Notebook: successive edits to a minibinder against an FAD-dependent oxidoreductase

The target is an FAD-dependent oxidoreductase from an unclassified Brevibacterium; the sequence used here may be one domain of it.

Target sequence: SCNDISGVPLLPLRQVWGEVIRLRAPETLAPLLTRTIRGLINGRPVYIVPRPDGELVLGATSREDGRPGTNAGGVHQLLRDAERLVPAILDCEITDITTRARPGSPDDVPIIGRIDPGCVVSTGFFRHGILLAPLGAGLTADLVCGSETSWAPPGALAAVGPDRFGPQTIHQPAQTIHQPAGSFT

Starting binder sequence: GPLEGYEIIEIMINDDKGVLVLLEDENGELYFVALSSLDDLDDVTEDDLSKLDDDEAEYAAELAAFYN

Backbone model:
């Protein structure tokens, strides 16, 4: 089988820090949104997710500066980008701001592939995870099930393959999709 | 006119090139429209929308224009 957390091979992942802002609209304006809206504002991704309790989640910035603290310039840009999508967002109360690291691969292409008979990895979806999610989900499912990937663009498996980087220094552990060891015999 | 029955799910803005809007109808079908400005969305009607499944190559070309 694939090794669990303690034995998962280290993949060449970097930390991409990002701010997420939680907001609440005034009652007179609620609800500002009834479903998620995504945006790409001059190359910057932004999303606004309405939660059942009335909270709005606005995300996210992207920073590789090694600084885990909340970045003021990033928060400012995120709010300005969100205003382009939902002008009334600026009337909301900010209820929280969080800063988190996300995994990114060296070329910003997800790492998807079988690393041993019992283990398929699917990680490194920063920066293009939303655009690549349908392709990534299909490739991951086919690898897990042992199905052919002829539906995918030529070379897709090689382009996302975990082996494409060669020998690597130790990095953060990968997210793993676990399979029983005997399922491919 | 109004796009009753459609929900905006994605908006792409490039200040130099324009706006691309992705919409979903009540049946989960996806549509898109390319605009010069987001303000122009108020004037969009159903006839202005392109169904994504029918015009996949056109949608890909619009996306490529935003990134190039």
């Amino acid at each position: 089988s694939c090794n669990d957390i303690s034995g998962v091979p280290l993949l060449p992942l970097r930390q991409v820090w990002g701010e997420v802002i939680r907001l609440r609209a005034p009652e007179t304006l609620a609800p500002l949104l009834t479903r998620t809206i995504r945006g790409l504002i001059n190359g910057r991704p932004v999303y606004i997710v309405p939660r059942p309790d009335g909270e709005l989640v606005l995300g996210a910035t992207s920073r590789e500066d090694g600084r885990p603290g909340t970045n003021a310039g990033g928060v400012h840009q995120l709010l300005r980008d969100a205003e382009r999508l939902v002008p009334a967002i600026l009337d909301c109360e900010i209820t929280d701001i969080t800063t988190r690291a996300r995994p990114g691969s060296p070329d910003d292409v997800p790492i998807i592939g079988r690393i041993d008979p019992g283990c398929v990895v699917s990680t490194g979806f920063f920066r293009h995870g939303i655009l690549l999610a349908p392709l990534g989900a299909g490739l991951t499912a086919d690898l897990v099930c042992g199905s052919e990937t002829s539906w995918a663009p030529p070379g897709a498996l090689a382009a996302v393959g975990p082996d494409r980087f060669g020998p690597q220094t130790i990095h953060q552990p990968a997210q793993t999709i676990h399979q029983p060891a005997g399922s491919f015999t | 006119g109004p796009l009753e029955g459609y929900e905006i799910i994605e908006i792409m803005i490039n200040d130099d090139k324009g706006v691309l809007v992705l919409l979903e109808d009540e049946n989960g079908e996806l549509y898109f429209v390319a605009l010069s400005s987001l303000d122009d969305l108020d004037d969009v009607t159903e006839d202005d929308l392109s169904k994504l499944d029918d015009d996949e190559a056109e949608y890909a070309a619009e996306l490529a224009a935003f990134y190039n």

Every structure and every outcome below is computed, not measured at the bench.

The first candidate carries four edits in the binder's first strand: isoleucine 9 to leucine, glutamate 10 to histidine, isoleucine 13 to glutamate and asparagine 14 to methionine. In the baseline, the starting design, Ile9 pairs backbone to backbone with target Arg38, and Glu10 forms a salt bridge with that same arginine. Ile13 pairs through its backbone with target Leu40 and Asn42 while its side chain rests on Ile41 and Arg84. Asn14 only grazes Asn42. The binder is likely looser than the baseline, by a plain margin, in this prediction. The model gives no reliable placement for the new side chains, and the four effects cannot be separated. One possible contributor is the charge that Glu13 brings to a spot where a greasy side chain sat. The baseline stays as it is.

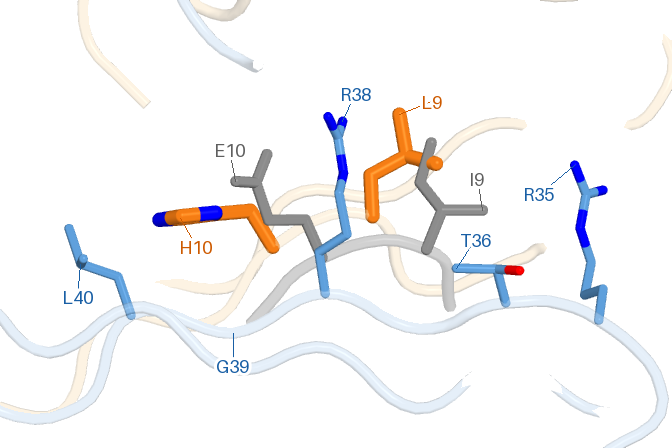
Close-up of isoleucine 9 to leucine and glutamate 10 to histidine, laid onto the earlier pose, with the old side chains gray, the new ones orange and target residues Arg35, Thr36, Arg38, Gly39 and Leu40 blue. The close-ups each come from a single predicted structure, whose polar contacts are dashed; a bond that most other predictions lack is treated as absent in the text.

The next candidate has a single edit, aspartate 15 to isoleucine, in the loop after the first strand. Asp15 hydrogen-bonds to target Asn42 through both its backbone and its side chain, and it forms a salt bridge with Arg84. Predicted outcome: a large loss of affinity. The new contacts are not resolved with confidence. Isoleucine's side chain can form neither a hydrogen bond nor a salt bridge, which probably explains much of the loss. The edit is dropped.

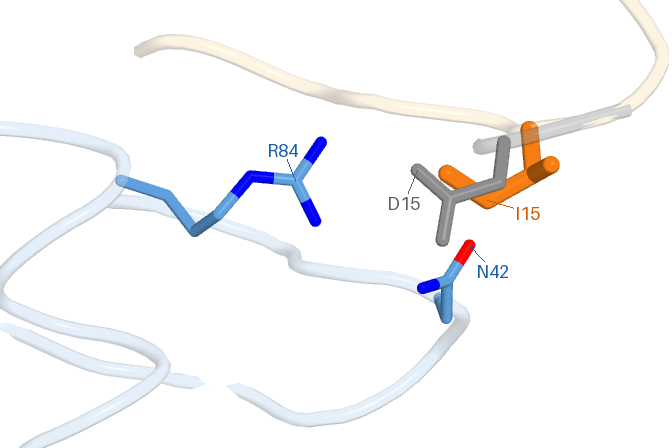
Close-up of aspartate 15 to isoleucine, laid onto the earlier pose, with target residues Asn42 and Arg84.

Now isoleucine 13 to glutamine is tried alone. As noted, Ile13 pairs through its backbone with target Leu40 and Asn42 and lays its side chain on Ile41 and Arg84. Our calculations indicate that this edit strongly disfavors complex formation with the target. The model settles on no dependable arrangement for Gln13. A likely reason is that a polar side chain is a poor replacement for a greasy one beside Ile41. The starting design remains the baseline.

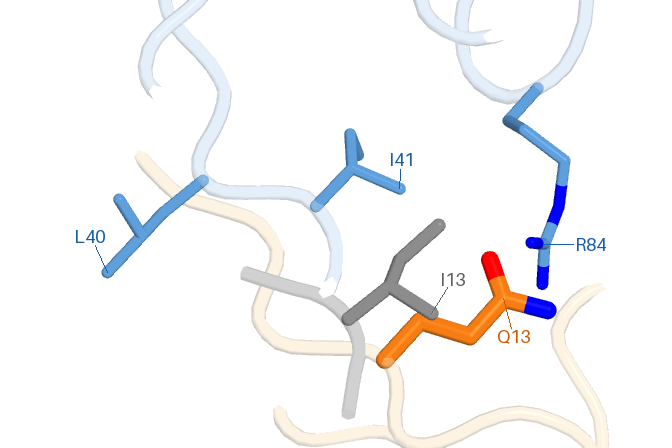
Close-up of isoleucine 13 to glutamine, laid onto the earlier pose, with target residues Leu40, Ile41 and Arg84.

Four edits come together here: isoleucine 8 to threonine, isoleucine 9 to glutamine, aspartate 15 to arginine, and leucine 38 to tryptophan in the first helix. Ile8 has a slight contact with target Thr36 and Leu38 a slight one with Arg84; Ile9 and Asp15 make the bonds already described. The binder is likely much looser than the baseline, as predicted. Its new contacts cannot be read reliably. Arg15 would bring positive charge toward Arg84, where the aspartate's negative charge was, and this may contribute, though the edits are not isolated. None is kept.

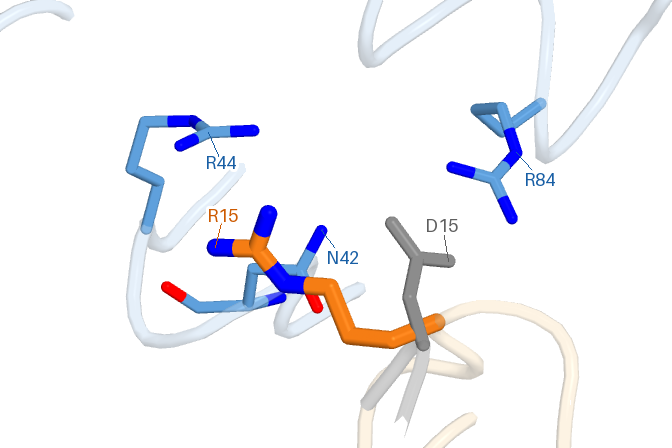
Close-up of aspartate 15 to arginine, laid onto the earlier pose, with target residues Asn42, Arg44 and Arg84.

This candidate changes glutamate 10 to leucine. Glu10 lies along target Arg38 and forms a salt bridge with it. Predicted outcome: a plain gain of affinity. Leu10 gives up the salt bridge but now rests on Arg38, Gly39 and Leu40. The pose also shifts, bringing Leu38 against target Leu85 and Phe66 against Arg127 and His128. The likely reason is that a greasy side chain suits Leu40 better than a charged one, although the shift may share the credit. Leu10 is carried forward, and this design becomes the baseline.

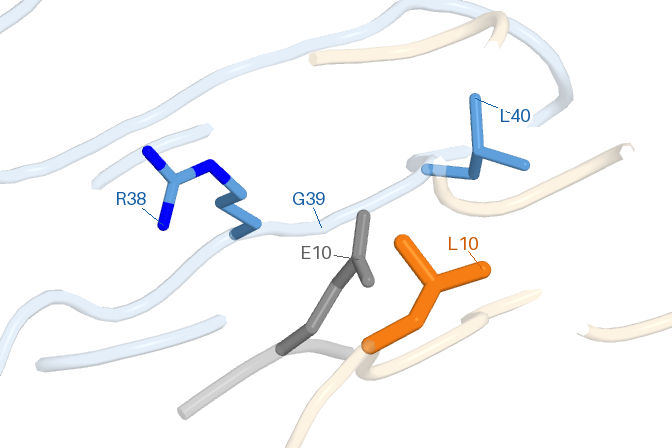
Close-up of glutamate 10 to leucine, with target residues Arg38, Gly39 and Leu40.

The next four edits are isoleucine 11 to valine, methionine 12 to isoleucine and isoleucine 13 to glutamine in the first strand, and glutamate 58 to phenylalanine in the second helix. Ile11 pairs by backbone with target Arg38 and Leu40 and sets its side chain on Leu85; Met12 covers Leu40; Ile13 keeps its earlier contacts; Glu58 has no lasting contact. Our calculations indicate that this combination strongly disfavors complex formation with the target. No trustworthy pose emerges. Gln13, polar in a greasy spot, is a plausible contributor, since the same edit also fares far worse alone. The baseline keeps Leu10 and takes none of these.

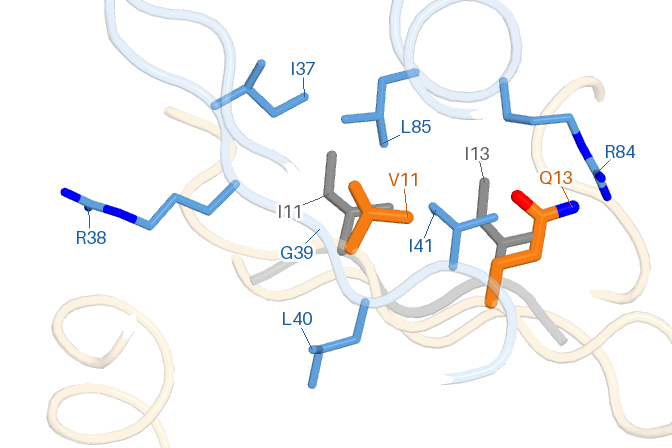
Close-up of isoleucine 11 to valine and isoleucine 13 to glutamine, with target residues Ile37, Arg38, Gly39, Leu40, Ile41, Arg84 and Leu85.

Here asparagine 14 becomes aspartate. Asn14, at the end of the first strand, makes only a marginal contact with target Asn42. The binder is likely on par with the baseline, according to the prediction. Asp14 touches Asn42 just as lightly, while Phe66 loses its contact with His128. With so little contact before or after, the side chain at 14 probably has little influence. The edit is not adopted.

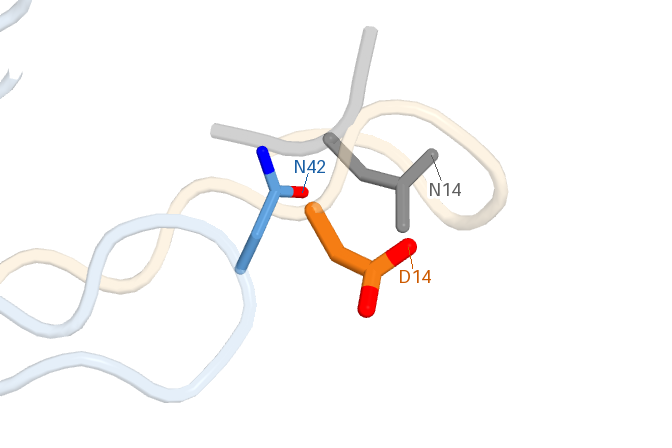
Close-up of asparagine 14 to aspartate, with target residue Asn42.

Asparagine 14 to aspartate appears again, now joined by three edits in the second helix: alanine 64 to methionine, phenylalanine 66 to methionine and tyrosine 67 to phenylalanine. In the baseline Ala64 has no steady target contact, Phe66 rests on target Arg127 and His128, and Tyr67 rests on Leu40 and Pro45. Predicted outcome: a large gain of affinity. Met66 now covers Leu40 and Pro45, Phe67 spreads over Arg38, Gly39, Leu40 and Pro45, and Met64 brushes Arg38. More greasy contact around Leu40 and Pro45 is the likely reason. Asp14 is neutral when tried alone, so the gain probably comes from the helix edits, but their shares are unknown. All four are carried forward into the new baseline.

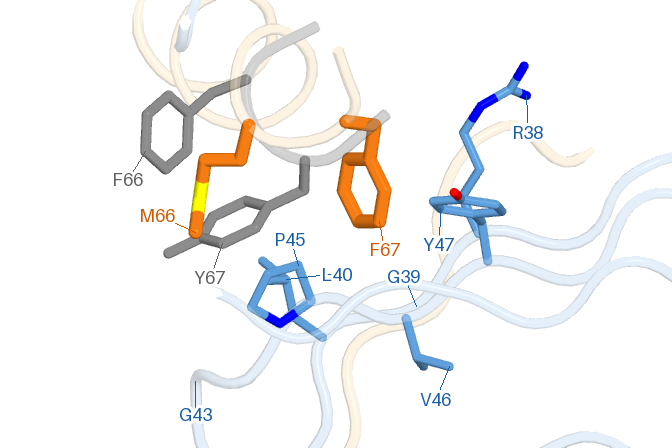
Close-up of tyrosine 67 to phenylalanine and phenylalanine 66 to methionine, the old binder laid onto the new pose, with target residues Arg38, Gly39, Leu40, Gly43, Pro45, Val46 and Tyr47.

The edit is leucine 52 to alanine, in a loop where Leu52 has no steady contact with the target. Our calculations indicate that it is neutral toward complex formation with the target. Ala52 makes no steady contact either, which fits a position away from the interface. The baseline is unchanged.

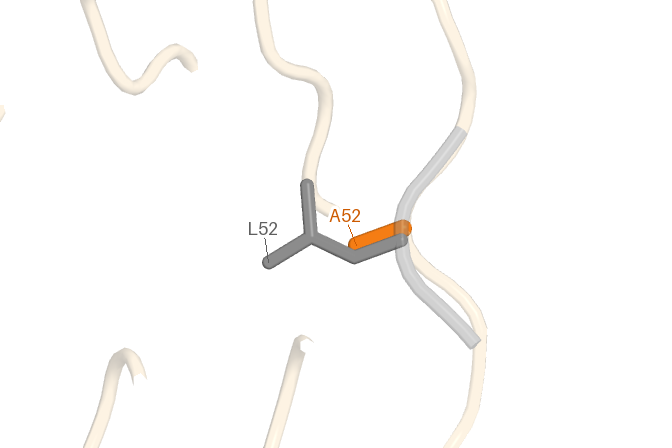
Close-up of leucine 52 to alanine, with no target residue close enough to be drawn.

Four neighbors in the first strand change together: leucine 10 to glutamate, isoleucine 11 to valine, methionine 12 to isoleucine and isoleucine 13 to arginine. Leu10 lies on target Arg38, Gly39 and Leu40, Met12 on Leu40, and Ile11 and Ile13 combine backbone pairing with greasy side-chain contact. The binder is likely much looser than the baseline, the model predicts. Its pose is too uncertain to show what replaces these contacts. Putting charge at two greasy positions may be part of the cause, but the edits cannot be told apart. All four are set aside.

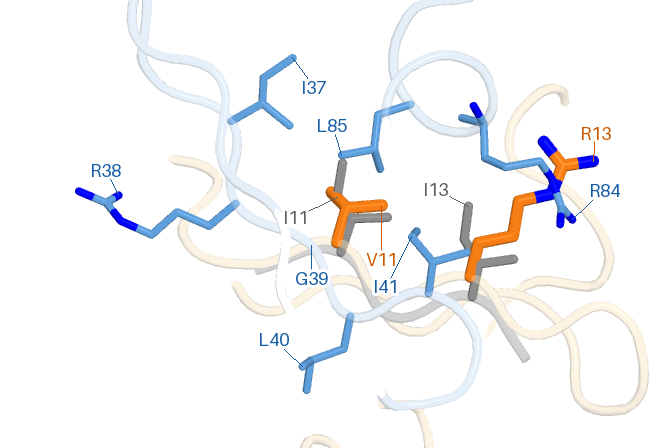
Close-up of isoleucine 13 to arginine and isoleucine 11 to valine, laid onto the earlier pose, with target residues Ile37, Arg38, Gly39, Leu40, Ile41, Arg84 and Leu85.

This candidate combines isoleucine 9 to alanine, leucine 10 to lysine, isoleucine 11 to methionine and aspartate 15 to serine. In the current baseline Ile9 only skims target Arg38, Leu10 and Ile11 hold the contacts just described, and Asp15 keeps its hydrogen bonds to Asn42 and its salt bridge with Arg84. Predicted outcome: a large loss of affinity. The new contacts are not confidently modeled. Serine has no charge with which to keep the salt bridge, one possible factor among four edits. The baseline stands.

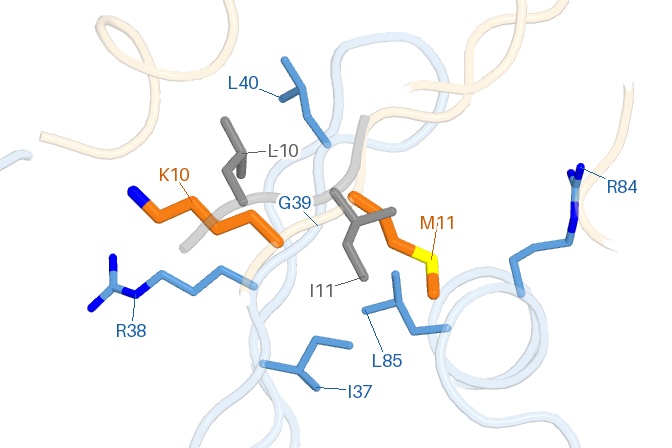
Close-up of isoleucine 11 to methionine and leucine 10 to lysine, with target residues Ile37, Arg38, Gly39, Leu40, Arg84 and Leu85.

Next, phenylalanine 67 becomes asparagine, near the end of the second helix. Phe67 covers target Arg38, Gly39, Leu40 and Pro45. Our calculations indicate that the edit plainly disfavors complex formation with the target. Asn67 keeps only Pro45 and adds a backbone hydrogen bond with Arg127. Ala65 gains Leu131, but Leu10 and Met66 both lose Leu40. The small polar side chain probably cannot replace the greasy cover that phenylalanine provides. Phe67 stays.

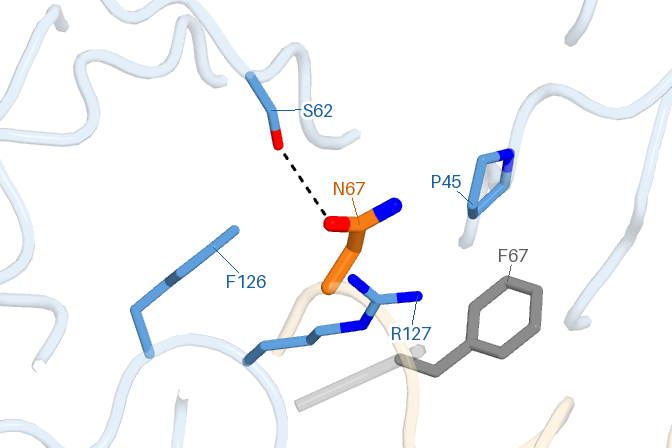
Close-up of phenylalanine 67 to asparagine, the old binder laid onto the new pose, with target residues Pro45, Ser62, Phe126 and Arg127.

Leucine 10 to lysine is now tried alone, replacing the side chain that rests on target Arg38, Gly39 and Leu40. The binder is likely much looser than the baseline, by prediction. Lys10 keeps only a faint contact with Arg38. The pose shifts, Leu63 and Met66 come away from Leu40, and Met66 also leaves Pro45. Placing one positive charge near another is a likely reason. Leu10 is retained.

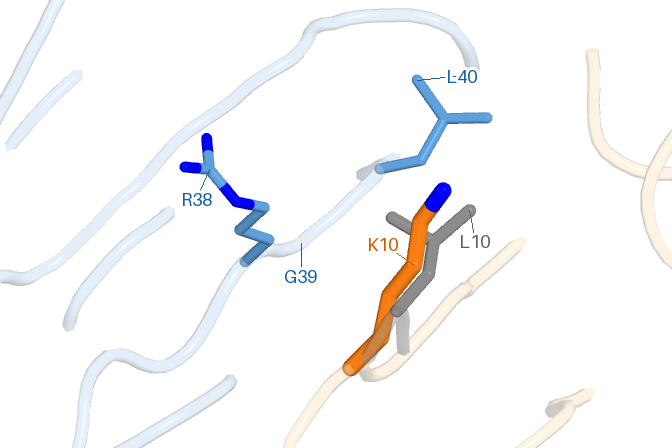
Close-up of leucine 10 to lysine, with target residues Arg38, Gly39 and Leu40.

The same position is edited again, leucine 10 to glutamate, with the same three target contacts at stake. Predicted outcome: a large loss of affinity. Glu10 still lies against Arg38 but no longer reaches Gly39 or Leu40. The pose shifts, Leu38 loses Leu85, and Leu63 and Met66 lose Leu40. Even a charge opposite to arginine's apparently does not make up for the lost greasy contact. The baseline is unchanged.

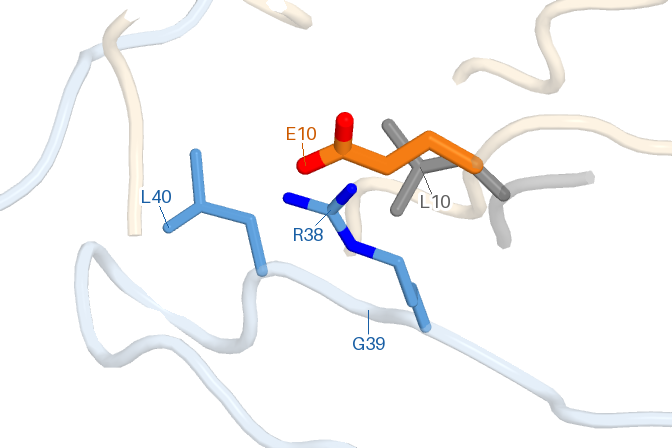
Close-up of leucine 10 to glutamate, with target residues Arg38, Gly39 and Leu40.

Four scattered edits follow: glutamate 7 to tyrosine, aspartate 15 to asparagine, leucine 38 to valine and methionine 66 to glutamine. Glu7 barely meets target Arg35, Asp15 holds Asn42 and Arg84, Leu38 rests on Leu85, and Met66 covers Leu40 and Pro45. Our calculations indicate that the set plainly disfavors complex formation with the target. Tyr7 settles on Arg35 and Met64 on Arg38. Asn15 keeps its backbone hydrogen bond to Asn42 and hydrogen-bonds to Arg84, but, being neutral, cannot form the salt bridge. Val38 and Gln66 make only weak contacts. The weakened contacts at 15, 38 and 66 may outweigh the gains, though no single edit can be blamed. None is kept.

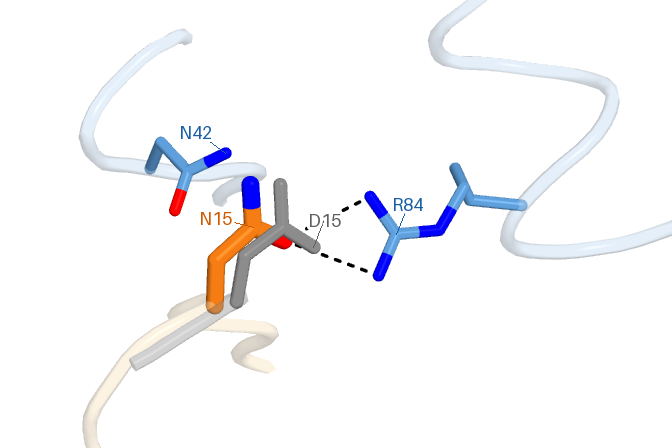
Close-up of aspartate 15 to asparagine, with target residues Asn42 and Arg84.

Leucine 63 to phenylalanine is a single edit in the second helix, where Leu63 rests on target Leu40. The binder is likely much looser than the baseline, on the model's prediction. Phe63 has no steady target contact, and Leu10 loses Leu40 as well. The larger aromatic ring probably does not fit where leucine does. Leu63 stays.

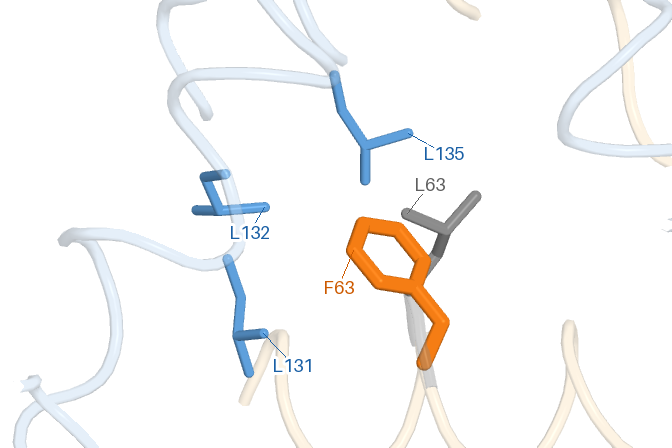
Close-up of leucine 63 to phenylalanine, the old binder laid onto the new pose, with target residues Leu131, Leu132 and Leu135.

Isoleucine 13 to arginine is tested alone, against the same backbone pairing with target Leu40 and Asn42 and the same side-chain contact with Ile41 and Arg84. Predicted outcome: a large loss of affinity. The backbone pairing survives, and Arg13's side chain hydrogen-bonds to the backbone of Arg84 and lies against that residue, but contact with Ile41 is gone. A positive charge beside Arg84, in place of a greasy side chain, is the likely problem. The edit is not carried forward.

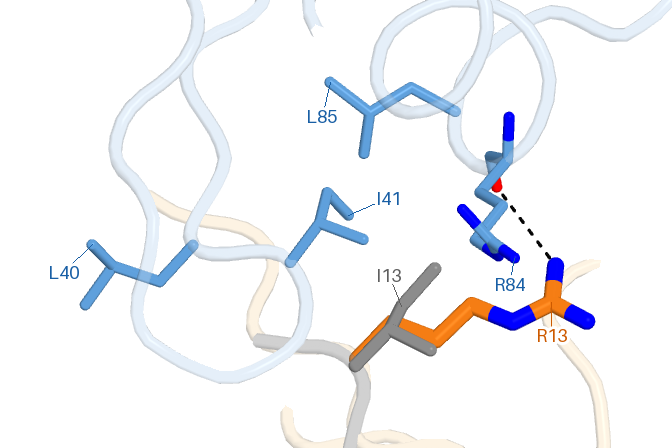
Close-up of isoleucine 13 to arginine, with target residues Leu40, Ile41, Arg84 and Leu85.

The best design overall is therefore the baseline with Leu10, Asp14, Met64, Met66 and Phe67, predicted to bind far better than the starting design.

Final binder sequence: GPLEGYEIILIMIDDDKGVLVLLEDENGELYFVALSSLDDLDDVTEDDLSKLDDDEAEYAAELMAMFN

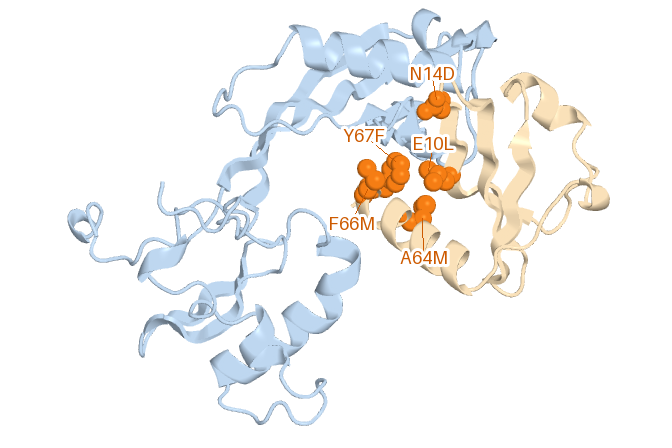
The whole final complex, target pale blue and binder pale orange, with the side chains that differ from the start shown as orange spheres.

For this target, the predictions favor a greasy binder surface over target Leu40 and Pro45, with one well-placed negative charge at its edge. Position 10 wants leucine: glutamate and lysine each fare far worse there when tested alone. Position 13 wants isoleucine, since glutamine and arginine both fail alone even though arginine keeps the backbone pairing. Position 15 wants aspartate, for Asn42 and Arg84. Isoleucine fails there alone, while arginine, serine and asparagine appear only in losing combinations. In the second helix, leucine suits 63 better than phenylalanine does, and phenylalanine suits 67 better than asparagine does. Methionine at 66 looks favorable but was never isolated. Ile11, Met12 and Leu38 also make greasy contacts, yet their edits come only in groups, so keeping them is the cautious choice. Positions 14 and 52 appear tolerant of the single edits tried. What to avoid is polar or charged side chains at 10 and 13, added positive charge near Arg38 or Arg84, and the loss of greasy cover over Leu40.